A nanobody against the ribonuclease VapC

The surface covered by this nanobody was a mostly helical patch of the bacterial ribonuclease VapC. It offered aromatic and aliphatic side chains, a short loop holding a glycine and a glutamate, and a polar stretch rich in serine. Everything said here about binding comes from computed structures and computed outcomes, with nothing measured.

The target sequence: MNVVDTSGWLAYFAGEPNAKHFAPALQTPQELVVPTVTLYEVFKVVLRESSESAALQAVAAMQKGTVVDLSPKLALAASKLSLQHALPMADAIILATAQAFEATLWTQDAHFKGLDGVKYVVKK

The starting nanobody: QVQLQESGGGSVQAGGSLTLSCAASGYDENLNVIGWFRQAPGKENEGVAAITTTVGYTTYADSVKGRFTISRDNAKDTVYLRMNSLKPEDTAIYYCASARWINLDPSTFVYWGQGTQVTVSS

Here is the predicted structure of the unmutated complex.
């Protein structure tokens, strides 16, 4: 099972150099878990930087994975991770979701560097 | 400076095939995505297909799925549109264009080529 955070999705949709590190996970949707907060963040970035049409296409592609909403249980787990690792709220929710599914978290966001279950690549 | 140059247009009978090429030069994050767009007389510009240059992620308009294939050359800064089973309604000026984000909305594309004519006769 895999989770890709917002940074990995944006690299993929923008064809950035690191897209190749995220592509295997993103091209196996049957093993892909998508936290709803990631939909929010990708939609907002693409809406701001491009158009609503482009943003809707991005989130439609993301929804080929299994979308997971923020439950009360996940919210509490995310709060603990946020304090333990000094993570912003969205990052903590994404990590908590990955841990709940025993998924690998793929990212180029340095907030996650060195954390268990995380595959981090330096943003180029 | 960024430049996009199309080639490969021409005339063909219905059912025929053509391959268009888009040569890109320059470096800009708005070259990470190459798309093909077309404009028929009296119609608005519409997206046909787009590809990311790094991993080859593609998207297609419904009207061309199964007939057209977008691809890229790993060693060259060239993107191709292979058009099979051409129909008269595919007649248009075809443009390559580039953007940061993969999509088929022409309003989001930044750099544009000059266009190449494709004519499909009955």
């Amino acid at each position: 099972m895999n989770v890709v955070d917002t940074s990995g999705w944006l690299a993929y949709f923008a064809g950035e150099p690191n897209a190749k590190h995220f592509a295997p996970a993103l091209q196996t949707p049957q093993e892909l878990v998508v936290p709803t907060v990631t939909l929010y963040e990708v939609f907002k970035v693409v809406l701001r930087e491009s158009s609503e049409s482009a943003a809707l296409q991005a989130v439609a592609a993301m929804q080929k994975g299994t979308v997971v909403d923020l439950s009360p249980k996940l919210a509490l787990a995310a709060s603990k991770l946020s304090l333990q690792h000094a993570l912003p709220m969205a990052d903590a929710i994404i990590l908590a979701t990955a841990q709940a599914f025993e998924a690998t978290l793929w990212t180029q966001d340095a907030h996650f560097k060195g954390l268990d279950g995380v595959k981090y690549v330096v943003k180029k | 400076q960024v430049q996009l140059q199309e080639s490969g247009g021409g005339s063909v009978q219905a059912g025929g095939s053509l391959t268009l090429s888009c040569a890109a030069s320059g470096y800009d994050e708005n070259l990470n995505v190459i798309g093909w767009f077309r404009q028929a007389p009296g119609k608005e510009n519409e997206g046909v297909a787009a590809i990311t240059t790094t991993v080859g992620y593609t998207t297609y308009a419904d009207s061309v799925k199964g007939r057209f294939t977008i691809s890229r050359d790993n060693a060259k800064d060239t993107v191709y549109l292979r058009m099979n089973s051409l129909k008269p309604e595919d007649t248009a000026i075809y443009y390559c264009a580039s953007a940061r984000w993969i999509n088929l909305d022409p309003s989001t594309f930044v750099y544009w080529g000059q266009g190449t004519q494709v004519t499909v006769s009955s």

Residues are numbered sequentially along each chain, without an antibody numbering scheme. At the outset, the binder's CDR1 and CDR2 lay against the target between Y12 and A23. In CDR3, the binder's W101 nestled among target residues including L10, F13, V45 and V46, while I102 formed a backbone-to-backbone hydrogen bond with target F13. Each step was compared with the parent sequence, meaning the best design up to that point.

1. We began with V110K in the binder's CDR3, where the valine had no lasting contact with the target. With this mutation, the complex was predicted to be more stable, and V110K entered the parent sequence. The lysine made no lasting contact either. Elsewhere, the binder's N32 moved its hydrogen bond from the backbone of target A14 to that of G15. An indirect effect on the loops was possible, but the contacts gave no clear explanation.

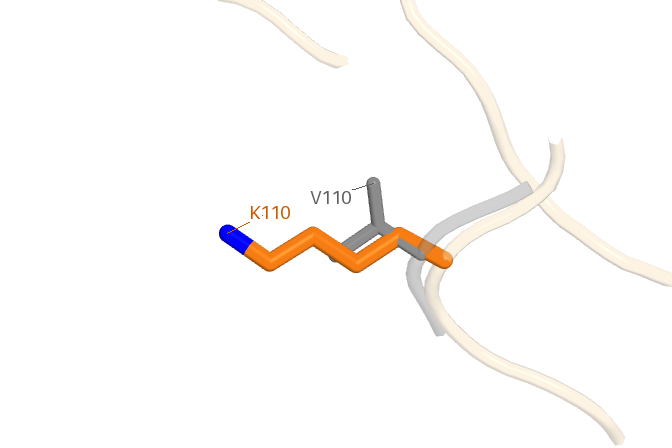
The binder's V110K, with the old side chain gray and the new one orange; target residues, blue in these close-ups, are too distant to be drawn here. These views use one predicted model apiece and draw its polar contacts as dashes; the discussion ignores those that don't recur across predictions.

2. Next came V33K in CDR1, at a valine that only grazed target F13. The prediction marked this as a major downgrade to binding, and the valine stayed. The variant could not be placed on the target with confidence, so there were no new contacts to interpret. Perhaps a long, charged side chain fitted poorly so near the target's phenylalanine, or disturbed the binder's own packing.

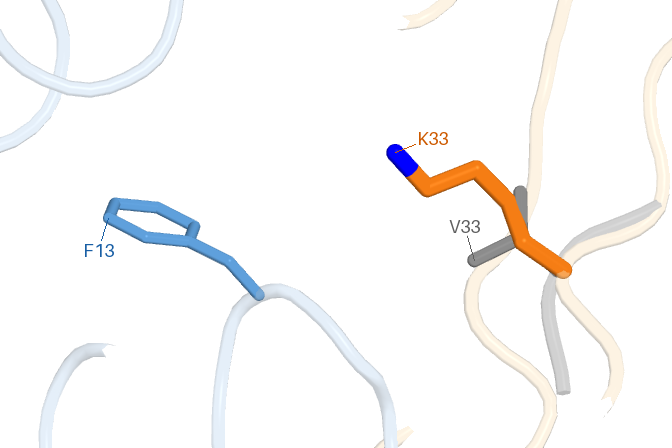
The binder's V33K beside target F13, with the variant laid onto the parent's pose.

3. The mutation Y57W changed a CDR2 tyrosine that rested against target Y12 and F13. Incorporating it was predicted to reduce affinity sharply, so the tyrosine was kept. Again, no reliable pose emerged. Tryptophan is also aromatic, but it is bulkier and lacks the hydroxyl, which suggested that this pair of target rings called for a particular shape.

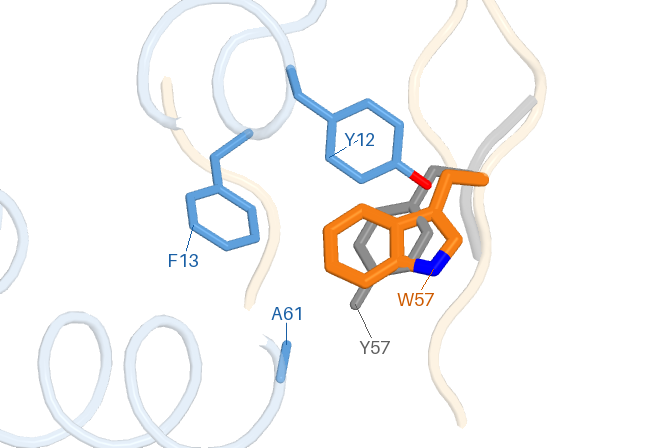
The binder's Y57W with target Y12, F13 and A61.

4. In CDR3, N103D replaced an asparagine that lay against target A54. The modelled interface was less favorable than the parent's, and the mutation was dropped. The aspartate kept the A54 contact and added hydrogen bonds to target S50 and S51, and the binder's W101 gained packing against target E49. However, the binder's D105 lost its own hydrogen bond to S51. The two nearby aspartates may have competed for that serine, so that the new bonds came at the expense of an existing one.

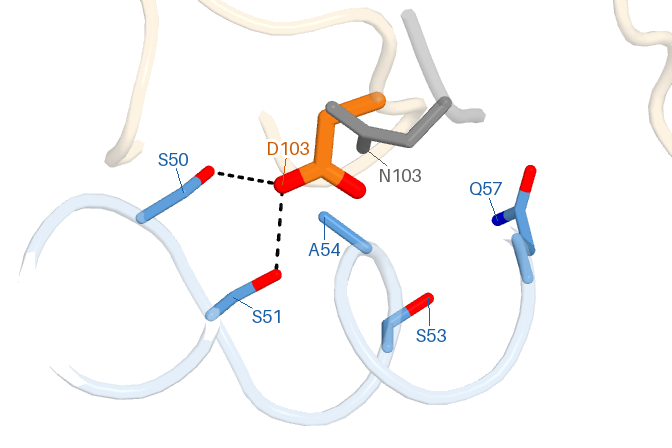
The binder's N103D with target S50, S51, S53, A54 and Q57.

5. The following step was D105L, at the CDR3 aspartate that hydrogen-bonded to target S51 and packed against S53. Relative to the parent sequence, it greatly weakened the predicted association, and D105 remained. Leucine still touched S53 but could not form the bond to S51. The likely cost was the loss of that bond, together with a nonpolar group set against a polar piece of the target.

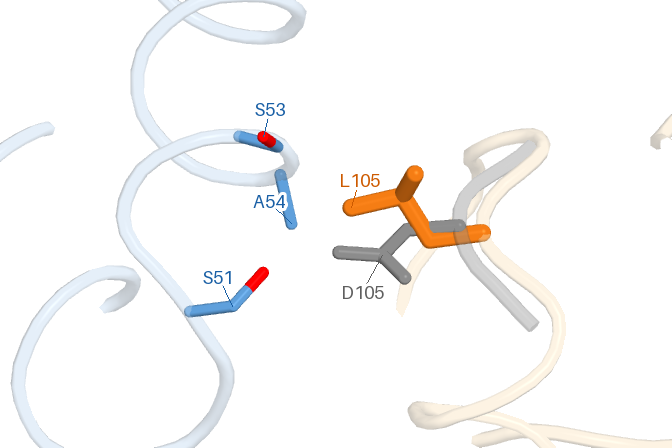
The binder's D105L with target S51, S53 and A54.

6. In CDR2, T54S altered a threonine that leaned on target G15 and hydrogen-bonded to its backbone. With serine there, the complex was expected to be about as stable as before, and the parent sequence stood. Serine preserved both interactions and added a hydrogen bond to the backbone of target E16, while the binder's N32 lost its bond to G15. The gain and the loss may have cancelled, or hydrogen bonds to this loop may simply have counted for little.

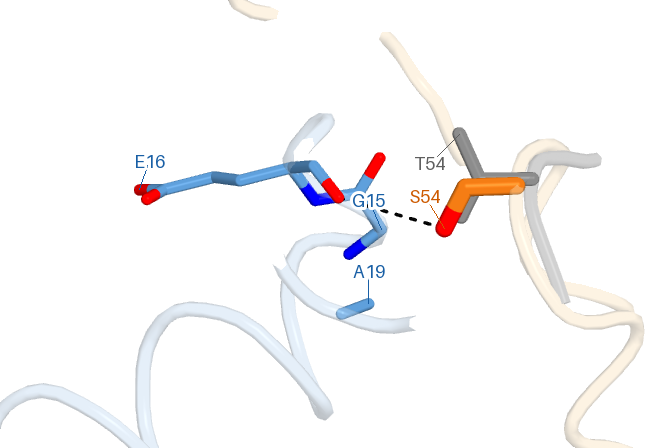
The binder's T54S with target G15, E16 and A19.

7. This step combined E29P in CDR1 with R100K in CDR3. The glutamate had no persistent target contact, whereas the arginine formed salt bridges with target E16 and E49. Together they amounted to a predicted upgrade to binding, and both were carried forward. The proline likewise stayed clear of the target, and the lysine kept only the bridge to E49. Proline might have stiffened CDR1, or removing an acidic residue might have helped near the target's glutamates. Neither mutation was tested alone, so neither could be given the credit.

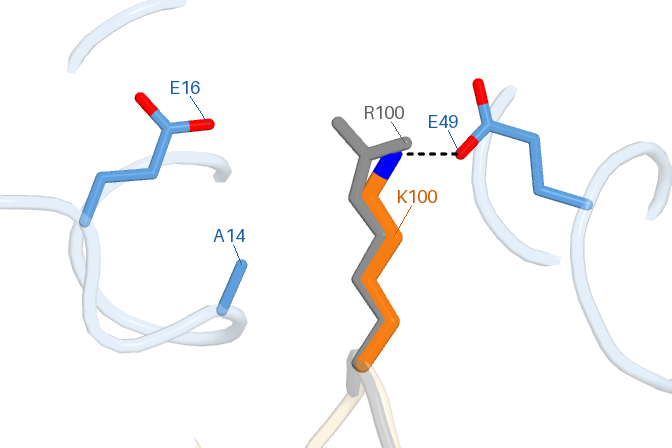
The binder's R100K with target A14, E16 and E49.

8. We then came to F109Y, at a CDR3 phenylalanine without any steady contact with the target. Adding the hydroxyl was predicted to boost affinity, and the tyrosine joined the parent sequence. It formed no steady target contact of its own, and no other contacts were gained or lost. An effect on how the binder supported CDR3 was conceivable, but the interface did not account for the result.

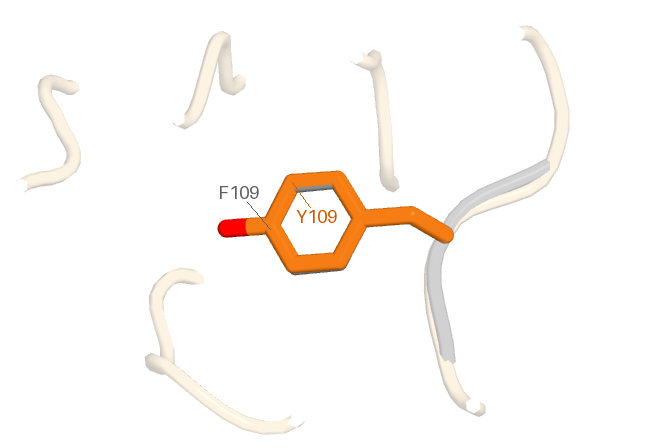
The binder's F109Y, with no target residue near enough to be drawn.

9. D105L was now tried on the updated parent sequence, where the aspartate still bonded to target S51 and touched S53. The computed interface was far poorer than the parent's, and the aspartate was retained. This time leucine packed against target A54 as well as S53. The extra nonpolar contact apparently could not make up for the missing polar partner of S51, in agreement with step 5.

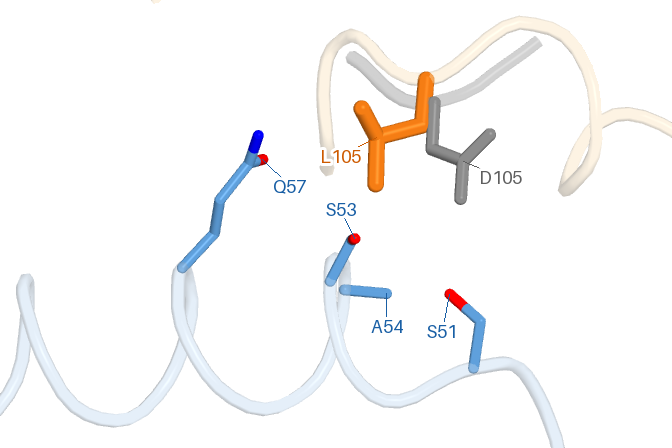
The binder's D105L on the updated parent, with target S51, S53, A54 and Q57.

10. With T54V we returned to the CDR2 threonine that packed on target G15 and bonded to its backbone. Compared with the parent sequence, this strengthened the predicted association, and valine was carried forward. It only brushed target G15, E16, P17 and K20. Its own hydrogen bond was gone, as was the one from the binder's N32 to G15, but the binder's V55 gained packing against target A23. Valine is nearly the shape of threonine without the hydroxyl, and it may have let CDR2 settle better against the helix. As with serine, the number of hydrogen bonds to this loop was a poor guide.

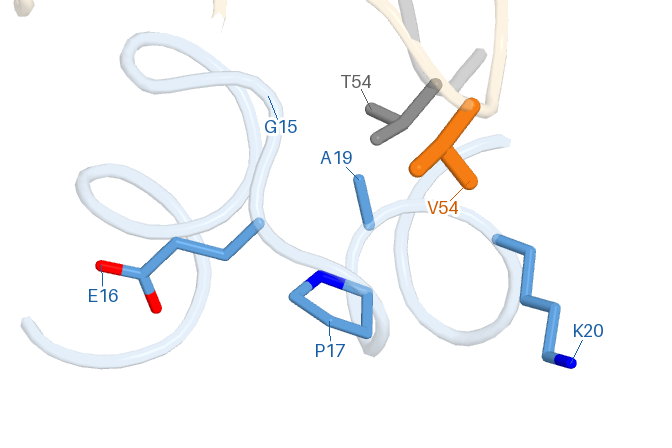
The binder's T54V with target G15, E16, P17, A19 and K20.

11. In CDR1, N32D changed an asparagine that by now simply rested against target G15. On acquiring it, the binder was predicted to form a much less stable complex, so the asparagine stayed. Aspartate made the same contact with G15, which left the result unexplained by packing. One plausible cause was a negative charge close to the target's backbone carbonyls and its acidic E16.

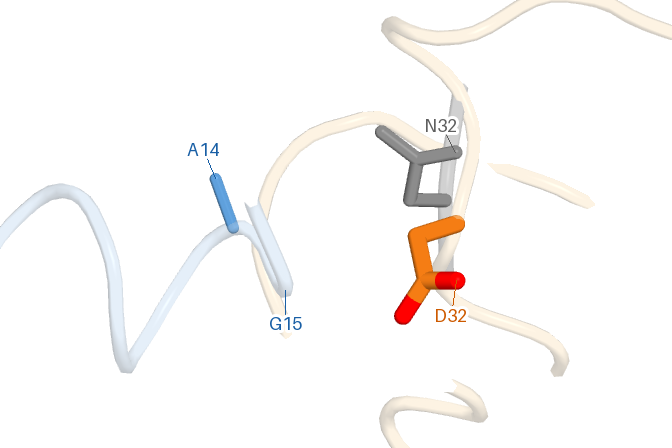
The binder's N32D with target A14 and G15.

12. N32F replaced the same asparagine, the one lying on target G15. This counted as a downgrade to predicted binding and was not adopted. The phenylalanine also lay on G15, but the binder's V55 lost its packing against target Y12. The larger ring may have nudged the neighboring CDR2 out of place. Taken with the aspartate result, this suggested a site suited to a modestly sized, uncharged residue.

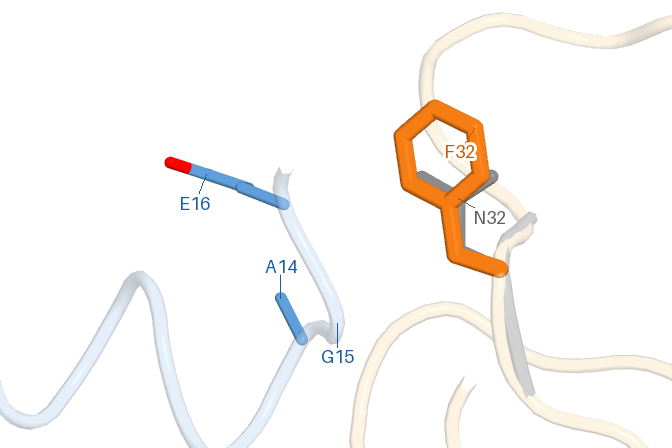
The binder's N32F with target A14, G15 and E16.

13. D105G removed the CDR3 side chain that bonded to target S51 and touched S53. It was expected to lower affinity, and the parent sequence was unchanged. Glycine had no lasting target contact. The binder's L104 also lost its backbone hydrogen bond to target Q57, although V54 of the binder gained packing against target K20. Glycine may have loosened this part of CDR3. Since leucine and glycine both gave up the S51 bond, the aspartate's polar contact seemed the likeliest reason to keep it.

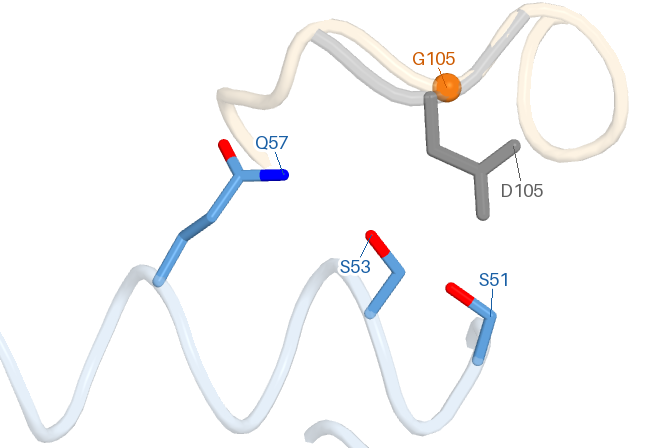
The binder's D105G with target S51, S53 and Q57.

14. Here N32T in CDR1 was paired with V54W in CDR2. The asparagine had rested on target G15, and the valine had lightly touched G15, E16, P17 and K20. The predicted interface fell well short of the parent's, and neither mutation was kept. Threonine hydrogen-bonded to the backbone of target A14, while tryptophan bonded to the backbone of G15 and packed against E16 and P17. As in step 12, the binder's V55 lost contact with target Y12. Added bulk may have displaced CDR2, but the blame could not be assigned to either mutation alone.

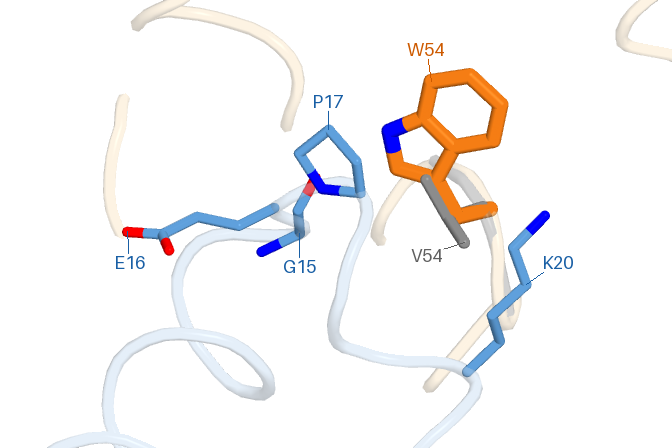
The binder's V54W with target G15, E16, P17 and K20.

15. N103W changed the CDR3 asparagine that sat against target A54. Relative to the parent sequence, the modelled association was much weaker, and the asparagine was kept. The new tryptophan spread across target F13, V46, A54, Q57 and A58. Meanwhile the binder's W101 lost its packing against target V45 and V46, and L104 lost its backbone bond to Q57. The new ring probably crowded W101 from its seat. As with aspartate at this position, new contacts came with losses for the neighbors.

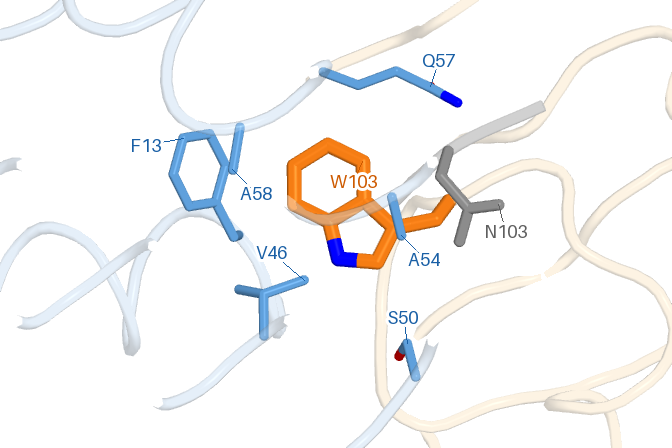
The binder's N103W with target F13, V46, S50, A54, Q57 and A58.

The best design overall was the one reached at step 10, carrying E29P, T54V, R100K, F109Y and V110K. It was predicted to bind far better than the starting nanobody, and its interface was modelled with confidence.

The final sequence: QVQLQESGGGSVQAGGSLTLSCAASGYDPNLNVIGWFRQAPGKENEGVAAITTVVGYTTYADSVKGRFTISRDNAKDTVYLRMNSLKPEDTAIYYCASAKWINLDPSTYKYWGQGTQVTVSS

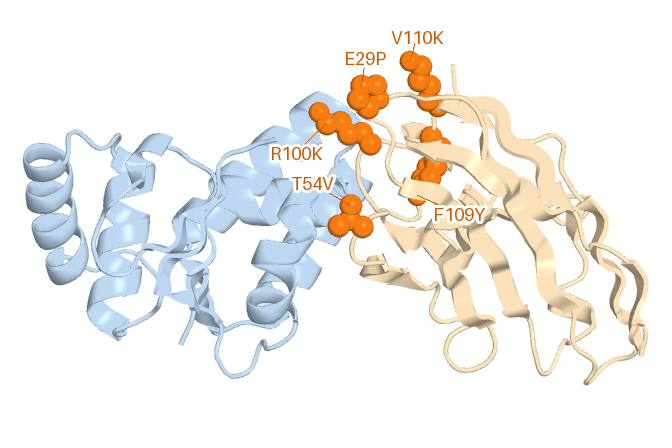
The whole final complex, with the target pale blue, the binder pale orange and the side chains that differ from the start as orange spheres.

So what did this target want from a binder? The predictions favored a CDR3 with W101 seated among target L10, F13, A14, V45 and V46 and hydrogen-bonded to E49, and with I102 holding target F13 through both backbone and packing. Neither position was mutated, so their importance was inferred from the structures. Around them, the favored binder had a positive K100 for target E49, a compact, neutral N103 against A54, the L104 backbone bonded to Q57, an acidic D105 for S51, and T108 against S50.

In the other loops, the predictions favored the binder's Y57 on target Y12 and F13, V55 against Y12, A19, K20 and A23, and N32 and T52 over G15, with small nonpolar valines at binder positions 33 and 54. The binder's P29, Y109 and K110 belonged to the favored design without steady target contacts. The predictions argued against bulky rings at binder positions 32, 57 and 103, negative charge at 32 or 103, lysine at 33, and the loss of aspartate at 105. More generally, they gave little reward for new contacts that came at the cost of those already holding CDR2 and CDR3 to the target.